The surface this binder covers is a patch of helices and adjoining loops on an ABM domain-containing protein from Mesorhizobium. The binder is a 63-residue miniprotein. Every structure and every change in binding described here comes from computation rather than measurement.

Target sequence: MIGVLTFLRSQPDRLAQTIDALQNVIAPSLASPGCLAIQLHADPRDACRLMIYEQWLSKTDFDVNGALPQSQRFWQNRSDYLQEDIDIQFFELVADASREGAADIGPPAGNSQPIPRKQPPGRAEASEL

Starting binder: PLRKKRKRKGTLPPLTPAQRAYLDEGYESMEEPYLRAKAQGDPEAEQYAFNMEILDNALDAHA

The predicted pose of the binder on its target:
């Protein structure tokens, strides 16, 4: 089970469109196998700085979702919305203190690895998603 | 590359029929665009092939 933090920065005049485009990716992603949660956040000091928190059963499940047409469509058009590259960081679940997940903690697989920040999701890097 | 006859790997929990259909539909929606791009020498053919291989490998891993 993995956690994923995705950092994005919207163009200042595109924030509403960026959030809408992200929601159009998030909604189908929740139906993808192994998706447990997706939450979109904004920095309270800069609304254009966005963060997505995701939980997936496996890195494979995350990569599969990234390869689906709706995910690829956002990736291909990201320069219309964003002013910086997408930054994706991967984490393994170590402990779960949430009400629903507290009894469901599995051991780390030992395959957690930091994703180099220069490798945004998309075409050639879909296997990293 | 068009999908080959599926081989089970069995490394992940089995997909539900709905989950399998969802991934199959995603893969199949890319087949015609892939073949068209490949025939035209469009570099997008490589991106389609990469994504289709990811889906195909996942379907095998969840078999």
């Amino acid at each position: 089970m993995i956690g994923v933090l995705t950092f994005l920065r919207s163009q200042p005049d595109r924030l509403a469109q960026t959030i809408d485009a992200l929601q159009n990716v998030i909604a189908p992603s929740l139906a993808s196998p192994g998706c447990l949660a997706i939450q979109l956040h904004a920095d309270p000091r800069d609304a254009c700085r966005l963060m997505i928190y995701e939980q997936w059963l496996s890195k494979t499940d995350f990569d599969v979702n990234g390869a689906l047409p709706q995910s690829q469509r956002f990736w291909q058009n990201r320069s219309d919305y964003l002013q910086e590259d997408i930054d994706i960081q991967f984490f393994e679940l170590v402990a779960d203190a949430s009400r629903e997940g507290a009894a469901d903690i599995g051991p780390p697989a030992g395959n957690s690895q930091p994703i180099p920040r220069k490798q945004p999701p998309g075409r050639a890097e879909a296997s990293e998603l | 590359p068009l999908r080959k006859k599926r081989k089970r790997k069995g490394t992940l929990p089995p997909l539900t029929p709905a989950q399998r259909a969802y991934l199959d539909e995603g893969y199949e929606s890319m087949e015609e665009p892939y073949l068209r791009a490949k025939a035209q020498g469009d570099p997008e053919a490589e991106q389609y092939a990469f994504n289709m291989e990811i889906l195909d490998n996942a379907l095998d891993a969840h078999a």

The starting design has no reliably predicted position on the target. Each variant is made from the best design so far, called the parent sequence, and compared with it.

Problem: Can the Y22F variant out-bind the parent sequence?

Solution: Yes, it is predicted to, and Y22F is carried forward. The binder now settles into a defined position, with Phe22 of its first helix against the target's Pro28, Ala31, Ser32, Pro33 and Leu68. The edit removes only a hydroxyl, which suggests that this largely nonpolar patch welcomes a ring but is a poor place to bury a polar group.

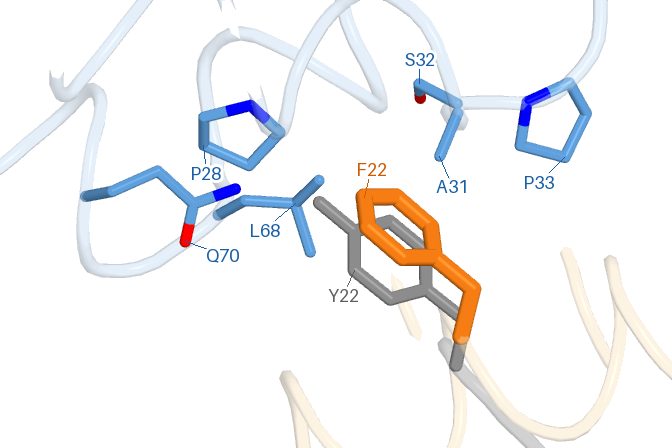
Y22F beside the target's Pro28, Ala31, Ser32, Pro33 and Leu68, with the old side chain gray, the new one orange and target residues blue. In every panel, a dashed line is a polar contact in that particular model; the text counts only contacts that most of the models share.

Problem: Would you keep the L55R variant or drop it?

Solution: Drop it; predicted binding suffers badly. Leu55, in the binder's second helix, lies against the target's Val64 and Leu68. With arginine there, no dependable complex emerges, probably because those hydrocarbon side chains offer nothing to compensate a buried charge.

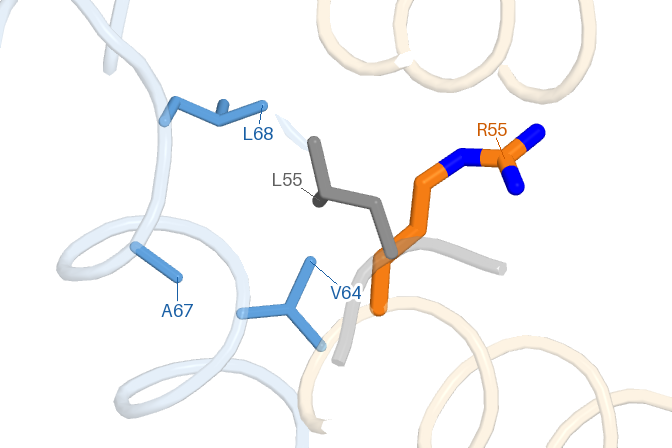
L55R with the target's Val64, Ala67 and Leu68.

Problem: Does F22M+G26M give the target a stronger partner than the parent sequence?

Solution: No, a far weaker one is predicted, and the binder's placement becomes uncertain. Its Phe22 ring is lost, while Gly26, which only grazes the target's Leu68 and Pro69 from the first helix, gains a long side chain. Poorer packing or crowding could be responsible, but the edits cannot be judged separately.

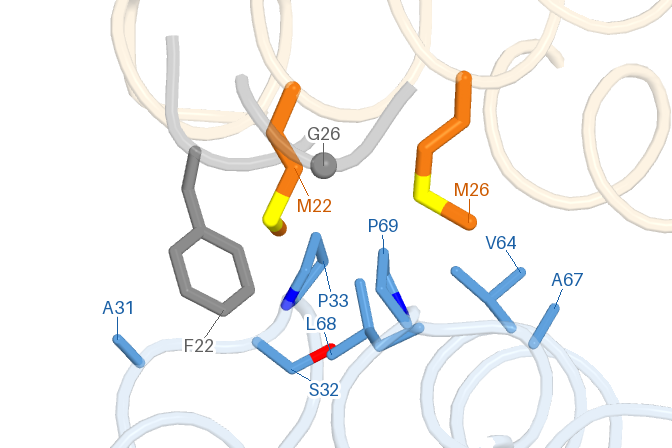
F22M+G26M among the target's Ala31, Ser32, Pro33, Leu68 and Pro69.

Problem: Determine whether the G26N+A58V variant retains, exceeds or falls short of the parent sequence's binding.

Solution: It falls short in the prediction, with no settled arrangement. In the parent, the binder's Gly26 skims the target's Leu68 and Pro69, and its Ala58, in the second helix, touches the target's Val64. Asparagine adds polar bulk, and branched valine suits a helix less well than alanine; either could contribute.

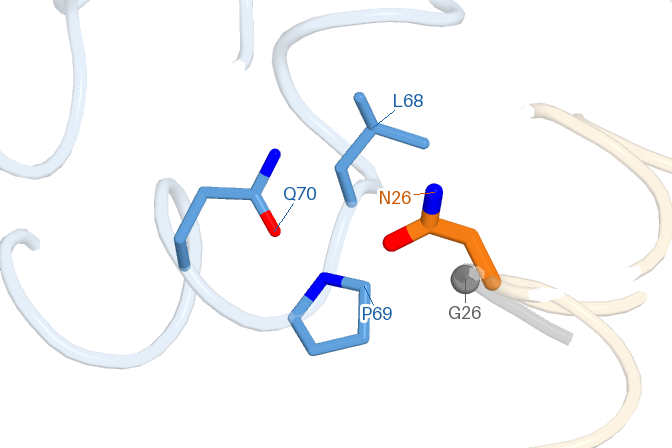
G26N near the target's Leu68, Pro69 and Gln70.

Problem: Predict the consequence of F22T for target engagement.

Solution: Probably weaker engagement. The binder no longer docks convincingly. Threonine is short and partly polar, so it presumably cannot span the target surface from Pro28 to Leu68 as the binder's Phe22 does.

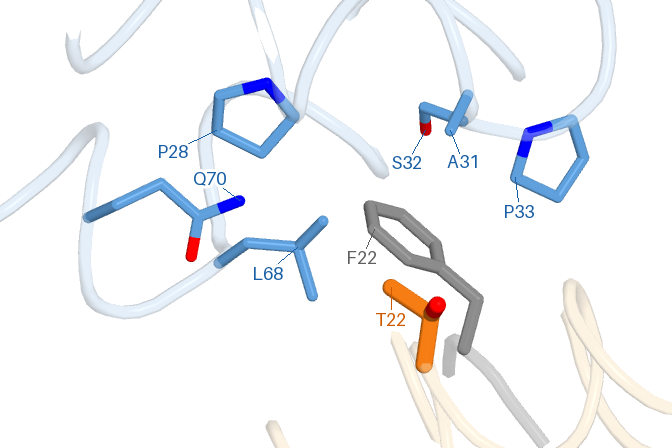
F22T with the target's Pro28, Ala31, Ser32, Pro33 and Leu68.

Problem: Is the effect of M30K on interface affinity enhancing, neutral or detrimental?

Solution: Strongly detrimental, as modelled. Met30, in the binder's first helix, rests on the target's Pro69, whereas the lysine variant cannot be placed with confidence. Lysine has similar reach but a charged tip, which likely makes it a poor cover for a nonpolar proline ring.

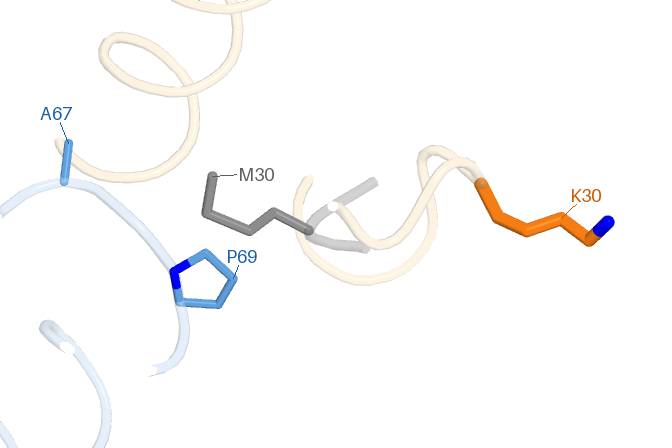
M30K near the target's Ala67 and Pro69, with the variant laid onto the earlier design's pose.

Problem: Can the G26W variant out-bind the parent sequence?

Solution: No, it is predicted to fall far short, and the defined binding position disappears. The light contact between the binder's Gly26 and the target's Leu68 and Pro69 need not mean there is space to fill. Glycine may be what lets the helix approach closely, which would fit the losses in the variants carrying methionine or asparagine here too.

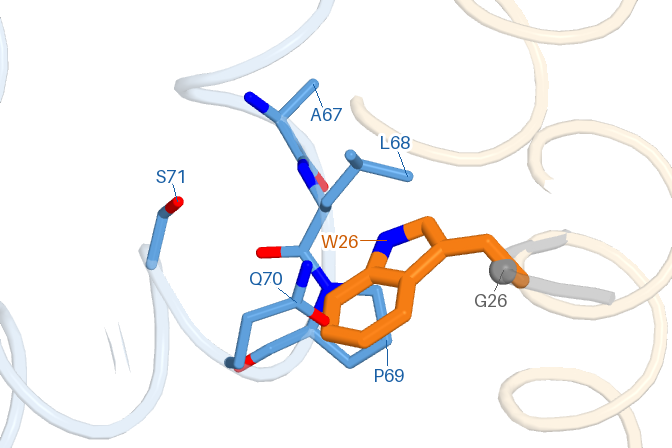
G26W near the target's Leu68, Pro69 and Gln70, with the variant laid onto the earlier design's pose.

Problem: Would you keep the F50L+N51F variant or drop it?

Solution: Drop it; computed binding suffers greatly, and no clear docking remains. Both positions are in the binder's second helix. Phe50 has no consistent target contact in this parent, but Asn51 sits against the target's Ala67 and Gln72 and hydrogen-bonds to the latter. Phenylalanine cannot make that bond, so N51F is the likelier cause, though it is not isolated here.

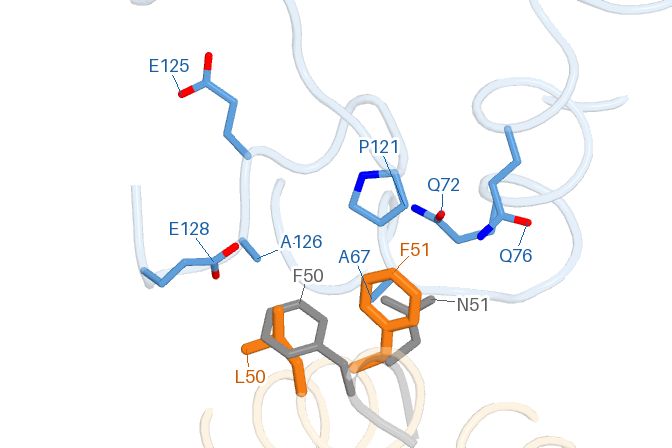
F50L+N51F with the target's Ala67, Gln72 and Gln76.

Problem: Does L23W+I54A give the target a stronger partner than the parent sequence?

Solution: No, a weaker one is expected, with no trustworthy placement. Leu23, in the binder's first helix, meets the target's Pro33 and Val64, while Ile54, in the second, covers the target's Val64 and Ala67. Tryptophan may crowd the first site and alanine may leave a gap at the second; their shares are unknown.

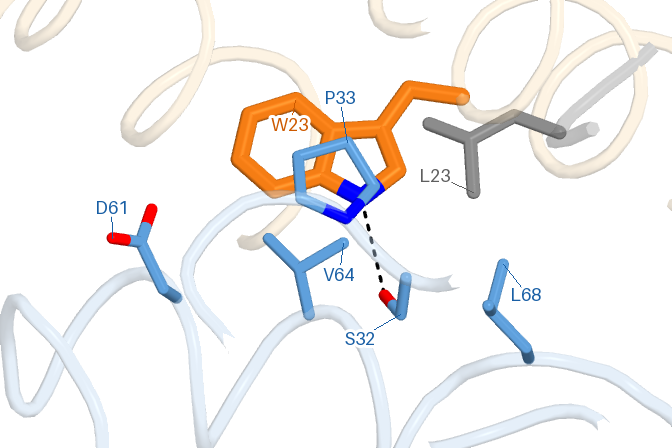
L23W beside the target's Pro33, Val64 and Leu68.

Problem: Determine whether the N51D variant retains, exceeds or falls short of the parent sequence's binding.

Solution: It falls far short in the prediction, and the complex becomes ill-defined. Aspartate nearly matches the shape of the binder's Asn51 but is charged and cannot donate a side-chain hydrogen bond. Together with the phenylalanine variant, this suggests that the site at the target's Ala67 and Gln72 prefers a neutral amide.

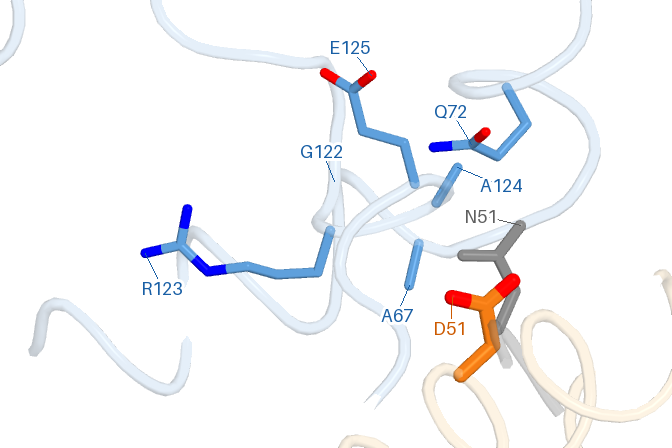
N51D with the target's Ala67 and Gln72.

Problem: Predict the consequence of A58Y for target engagement.

Solution: Probably much stronger engagement, so A58Y joins the parent sequence. The binder's Ala58 reaches only the target's Val64. Tyr58 keeps that contact, extends to the target's Pro33 and Thr60, and hydrogen-bonds to its Asp61. The binder's Leu23 also gains contact with the target's Leu68. Tyrosine seems to suit this site because the ring finds surface to cover and the hydroxyl finds a partner.

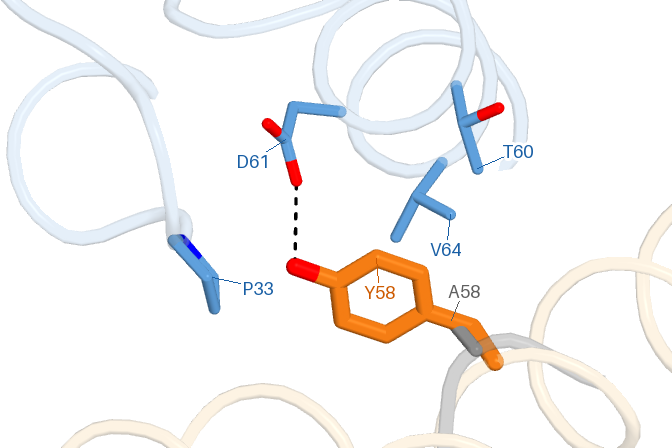
A58Y with the target's Pro33, Thr60, Asp61 and Val64, with the old binder laid onto the new pose.

Problem: Is the effect of Q47M on interface affinity enhancing, neutral or detrimental?

Solution: Neutral, as modelled, so the parent stays. Gln47, in the binder's second helix, brushes the target's Gln72 and Pro116, while Met47 leans on the target's Gln76 instead. Laying a nonpolar side chain against that polar residue apparently adds little.

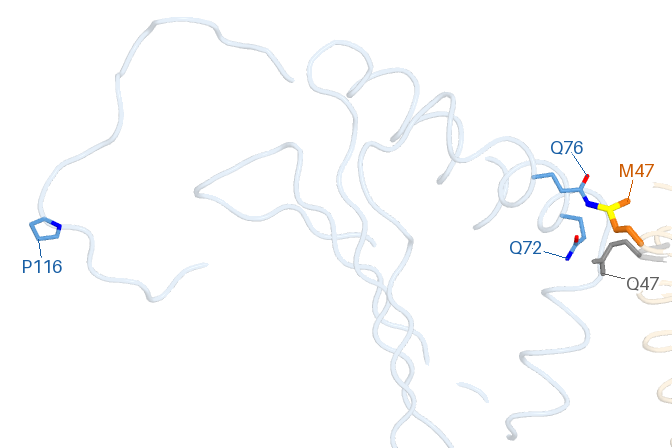
Q47M near the target's Gln72, Gln76 and Pro116.

Problem: Can the F22Q variant out-bind the parent sequence?

Solution: No, it is predicted to fall short. In this parent, the binder's Phe22 nestles against the target's Pro28, Ala31, Ser32 and Leu68. Gln22 trades that packing for a hydrogen bond to the backbone of Pro28. The bond seems insufficient to replace the broad nonpolar contact of a ring.

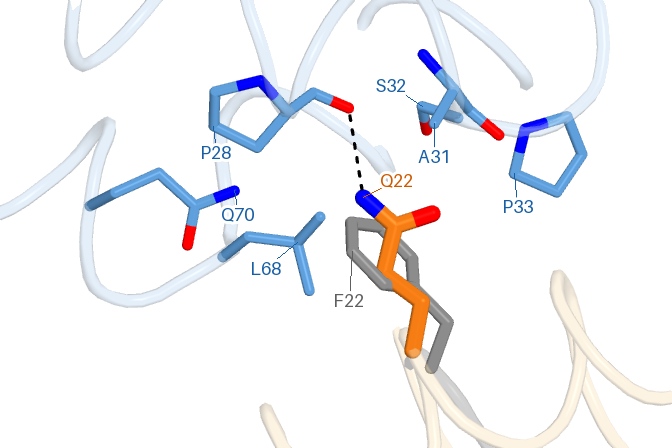
F22Q with the target's Pro28, Ala31, Ser32 and Leu68.

Problem: Would you keep the E46R variant or drop it?

Solution: Either way; predicted binding hardly shifts, and the parent is retained. Neither glutamate nor arginine at this position in the binder's second helix makes lasting contact with the target, which likely explains why even a charge reversal is tolerated.

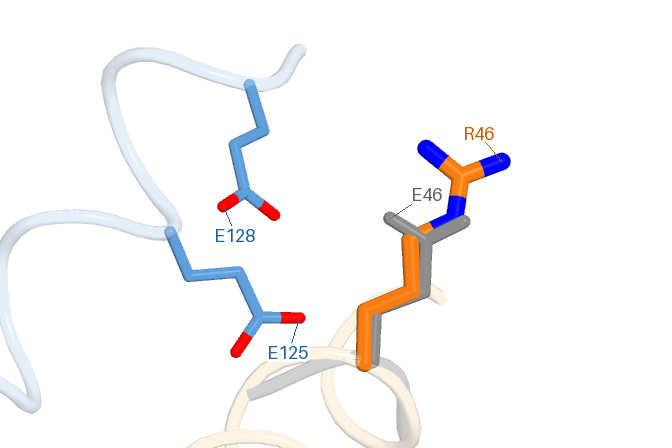
E46R with the target's Glu125 and Glu128, with the old binder laid onto the new pose.

Problem: Does F50Q give the target a stronger partner than the parent sequence?

Solution: No, a roughly equivalent one is predicted, and the edit is not adopted. In the current parent, the binder's Phe50 touches Ile115 and Pro120 near the target's C-terminus, whereas Gln50 has no persistent partner. That proline-rich stretch may be flexible, so contacts with it may be worth little.

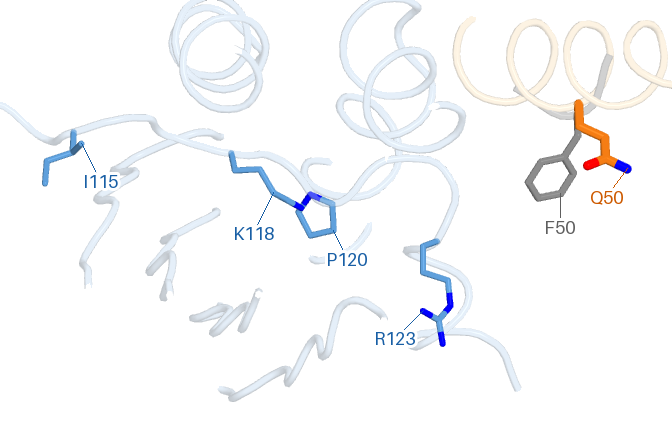
F50Q near the target's Ile115 and Pro120.

Problem: Determine whether the Q47N+L55I variant retains, exceeds or falls short of the parent sequence's binding.

Solution: It exceeds it in the prediction, and both edits are carried forward. The binder's Asn47 turns a glancing contact with the target's Gln72 into a hydrogen bond. Its Leu55, which in this parent meets only the target's Leu68, becomes an isoleucine that also reaches Val64 and Ala67. Both the shorter amide and the differently branched hydrocarbon plausibly fit better, but neither can take the credit alone.

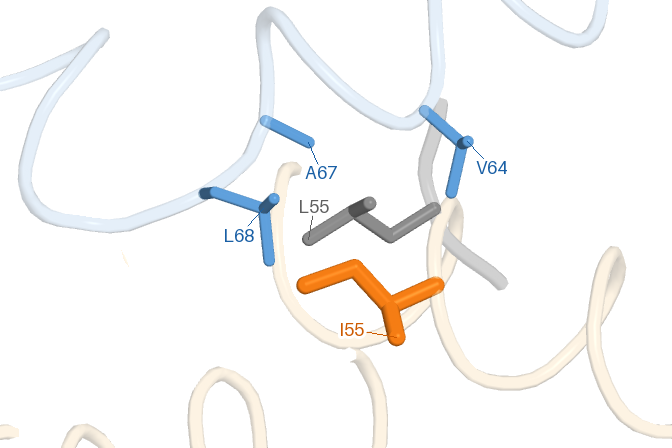
L55I against the target's Val64, Ala67 and Leu68.

Problem: Predict the consequence of L23D for target engagement.

Solution: Probably much weaker engagement. The binder's Leu23 lies against the target's Pro33 and Leu68, and with aspartate the binder has no reliable position. A short, charged side chain would both give up that packing and be costly to bury.

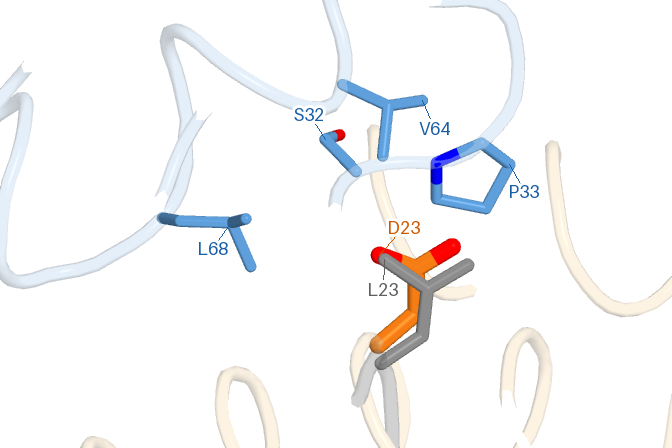
L23D with the target's Pro33, Val64 and Leu68.

Problem: Is the effect of L23F on interface affinity enhancing, neutral or detrimental?

Solution: Strongly detrimental, as modelled. The binder's Phe23 keeps leucine's contacts with the target's Pro33 and Leu68 and adds Val64. Elsewhere, the binder's Phe50 picks up the target's Pro121, while its Tyr58 loses the target's Pro33. The ring may be nudging Tyr58 aside, but the contacts do not fully explain so large a drop.

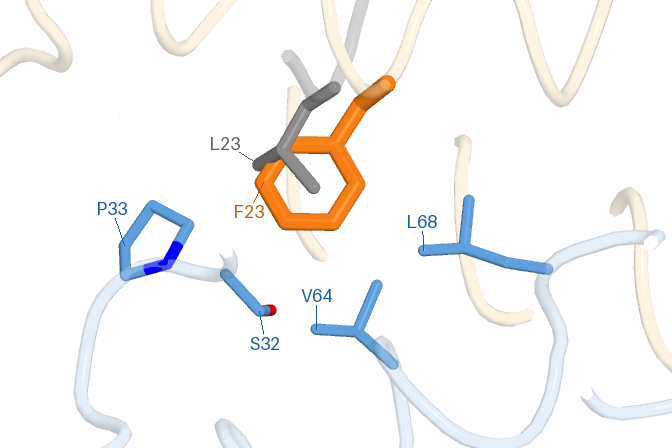
L23F with the target's Pro33, Val64 and Leu68.

The best design overall carries Y22F+Q47N+L55I+A58Y. It is predicted to bind far better than the start, with a confidently modelled interface.

Final binder: PLRKKRKRKGTLPPLTPAQRAFLDEGYESMEEPYLRAKAQGDPEAENYAFNMEIIDNYLDAHA

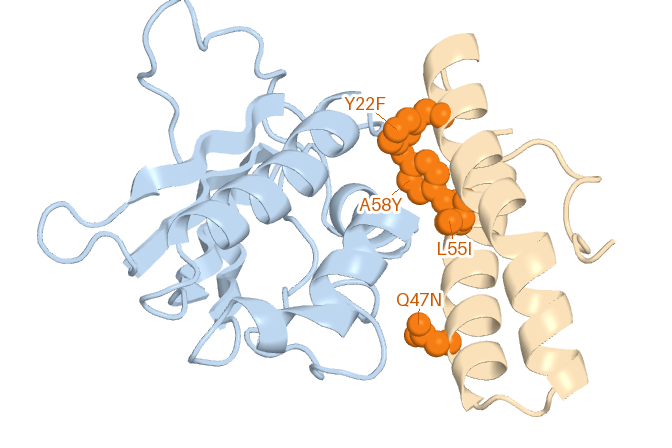
The whole final complex, with the target pale blue, the binder pale orange and side chains that differ from the start as orange spheres.

The predictions favor a closely fitted nonpolar core over the target's Pro28, Ala31, Pro33, Val64, Ala67, Leu68 and Pro69. On the binder's first helix, that means phenylalanine at 22, leucine at 23, methionine at 30 and room-saving glycine at 26, with Leu15 and Gln19 also touching the target's Pro33. On the second helix, it means aliphatic side chains such as isoleucine at 54 and 55. Polar groups are favored where they have partners: the binder's Tyr58 bonds to the target's Asp61 while its ring packs, and the binder's Asn51 and Asn47 bond to the target's Gln72, although Asn47 is tested only alongside Ile55.

The predictions disfavor charge at binder positions 23, 30, 51 and 55, polar replacements at 22, and extra bulk at 23 or 26. The edits tried at binder positions 46 and 50 make little difference on their own, so the modelled interface rests mainly on the nonpolar core and the hydrogen bonds beside it.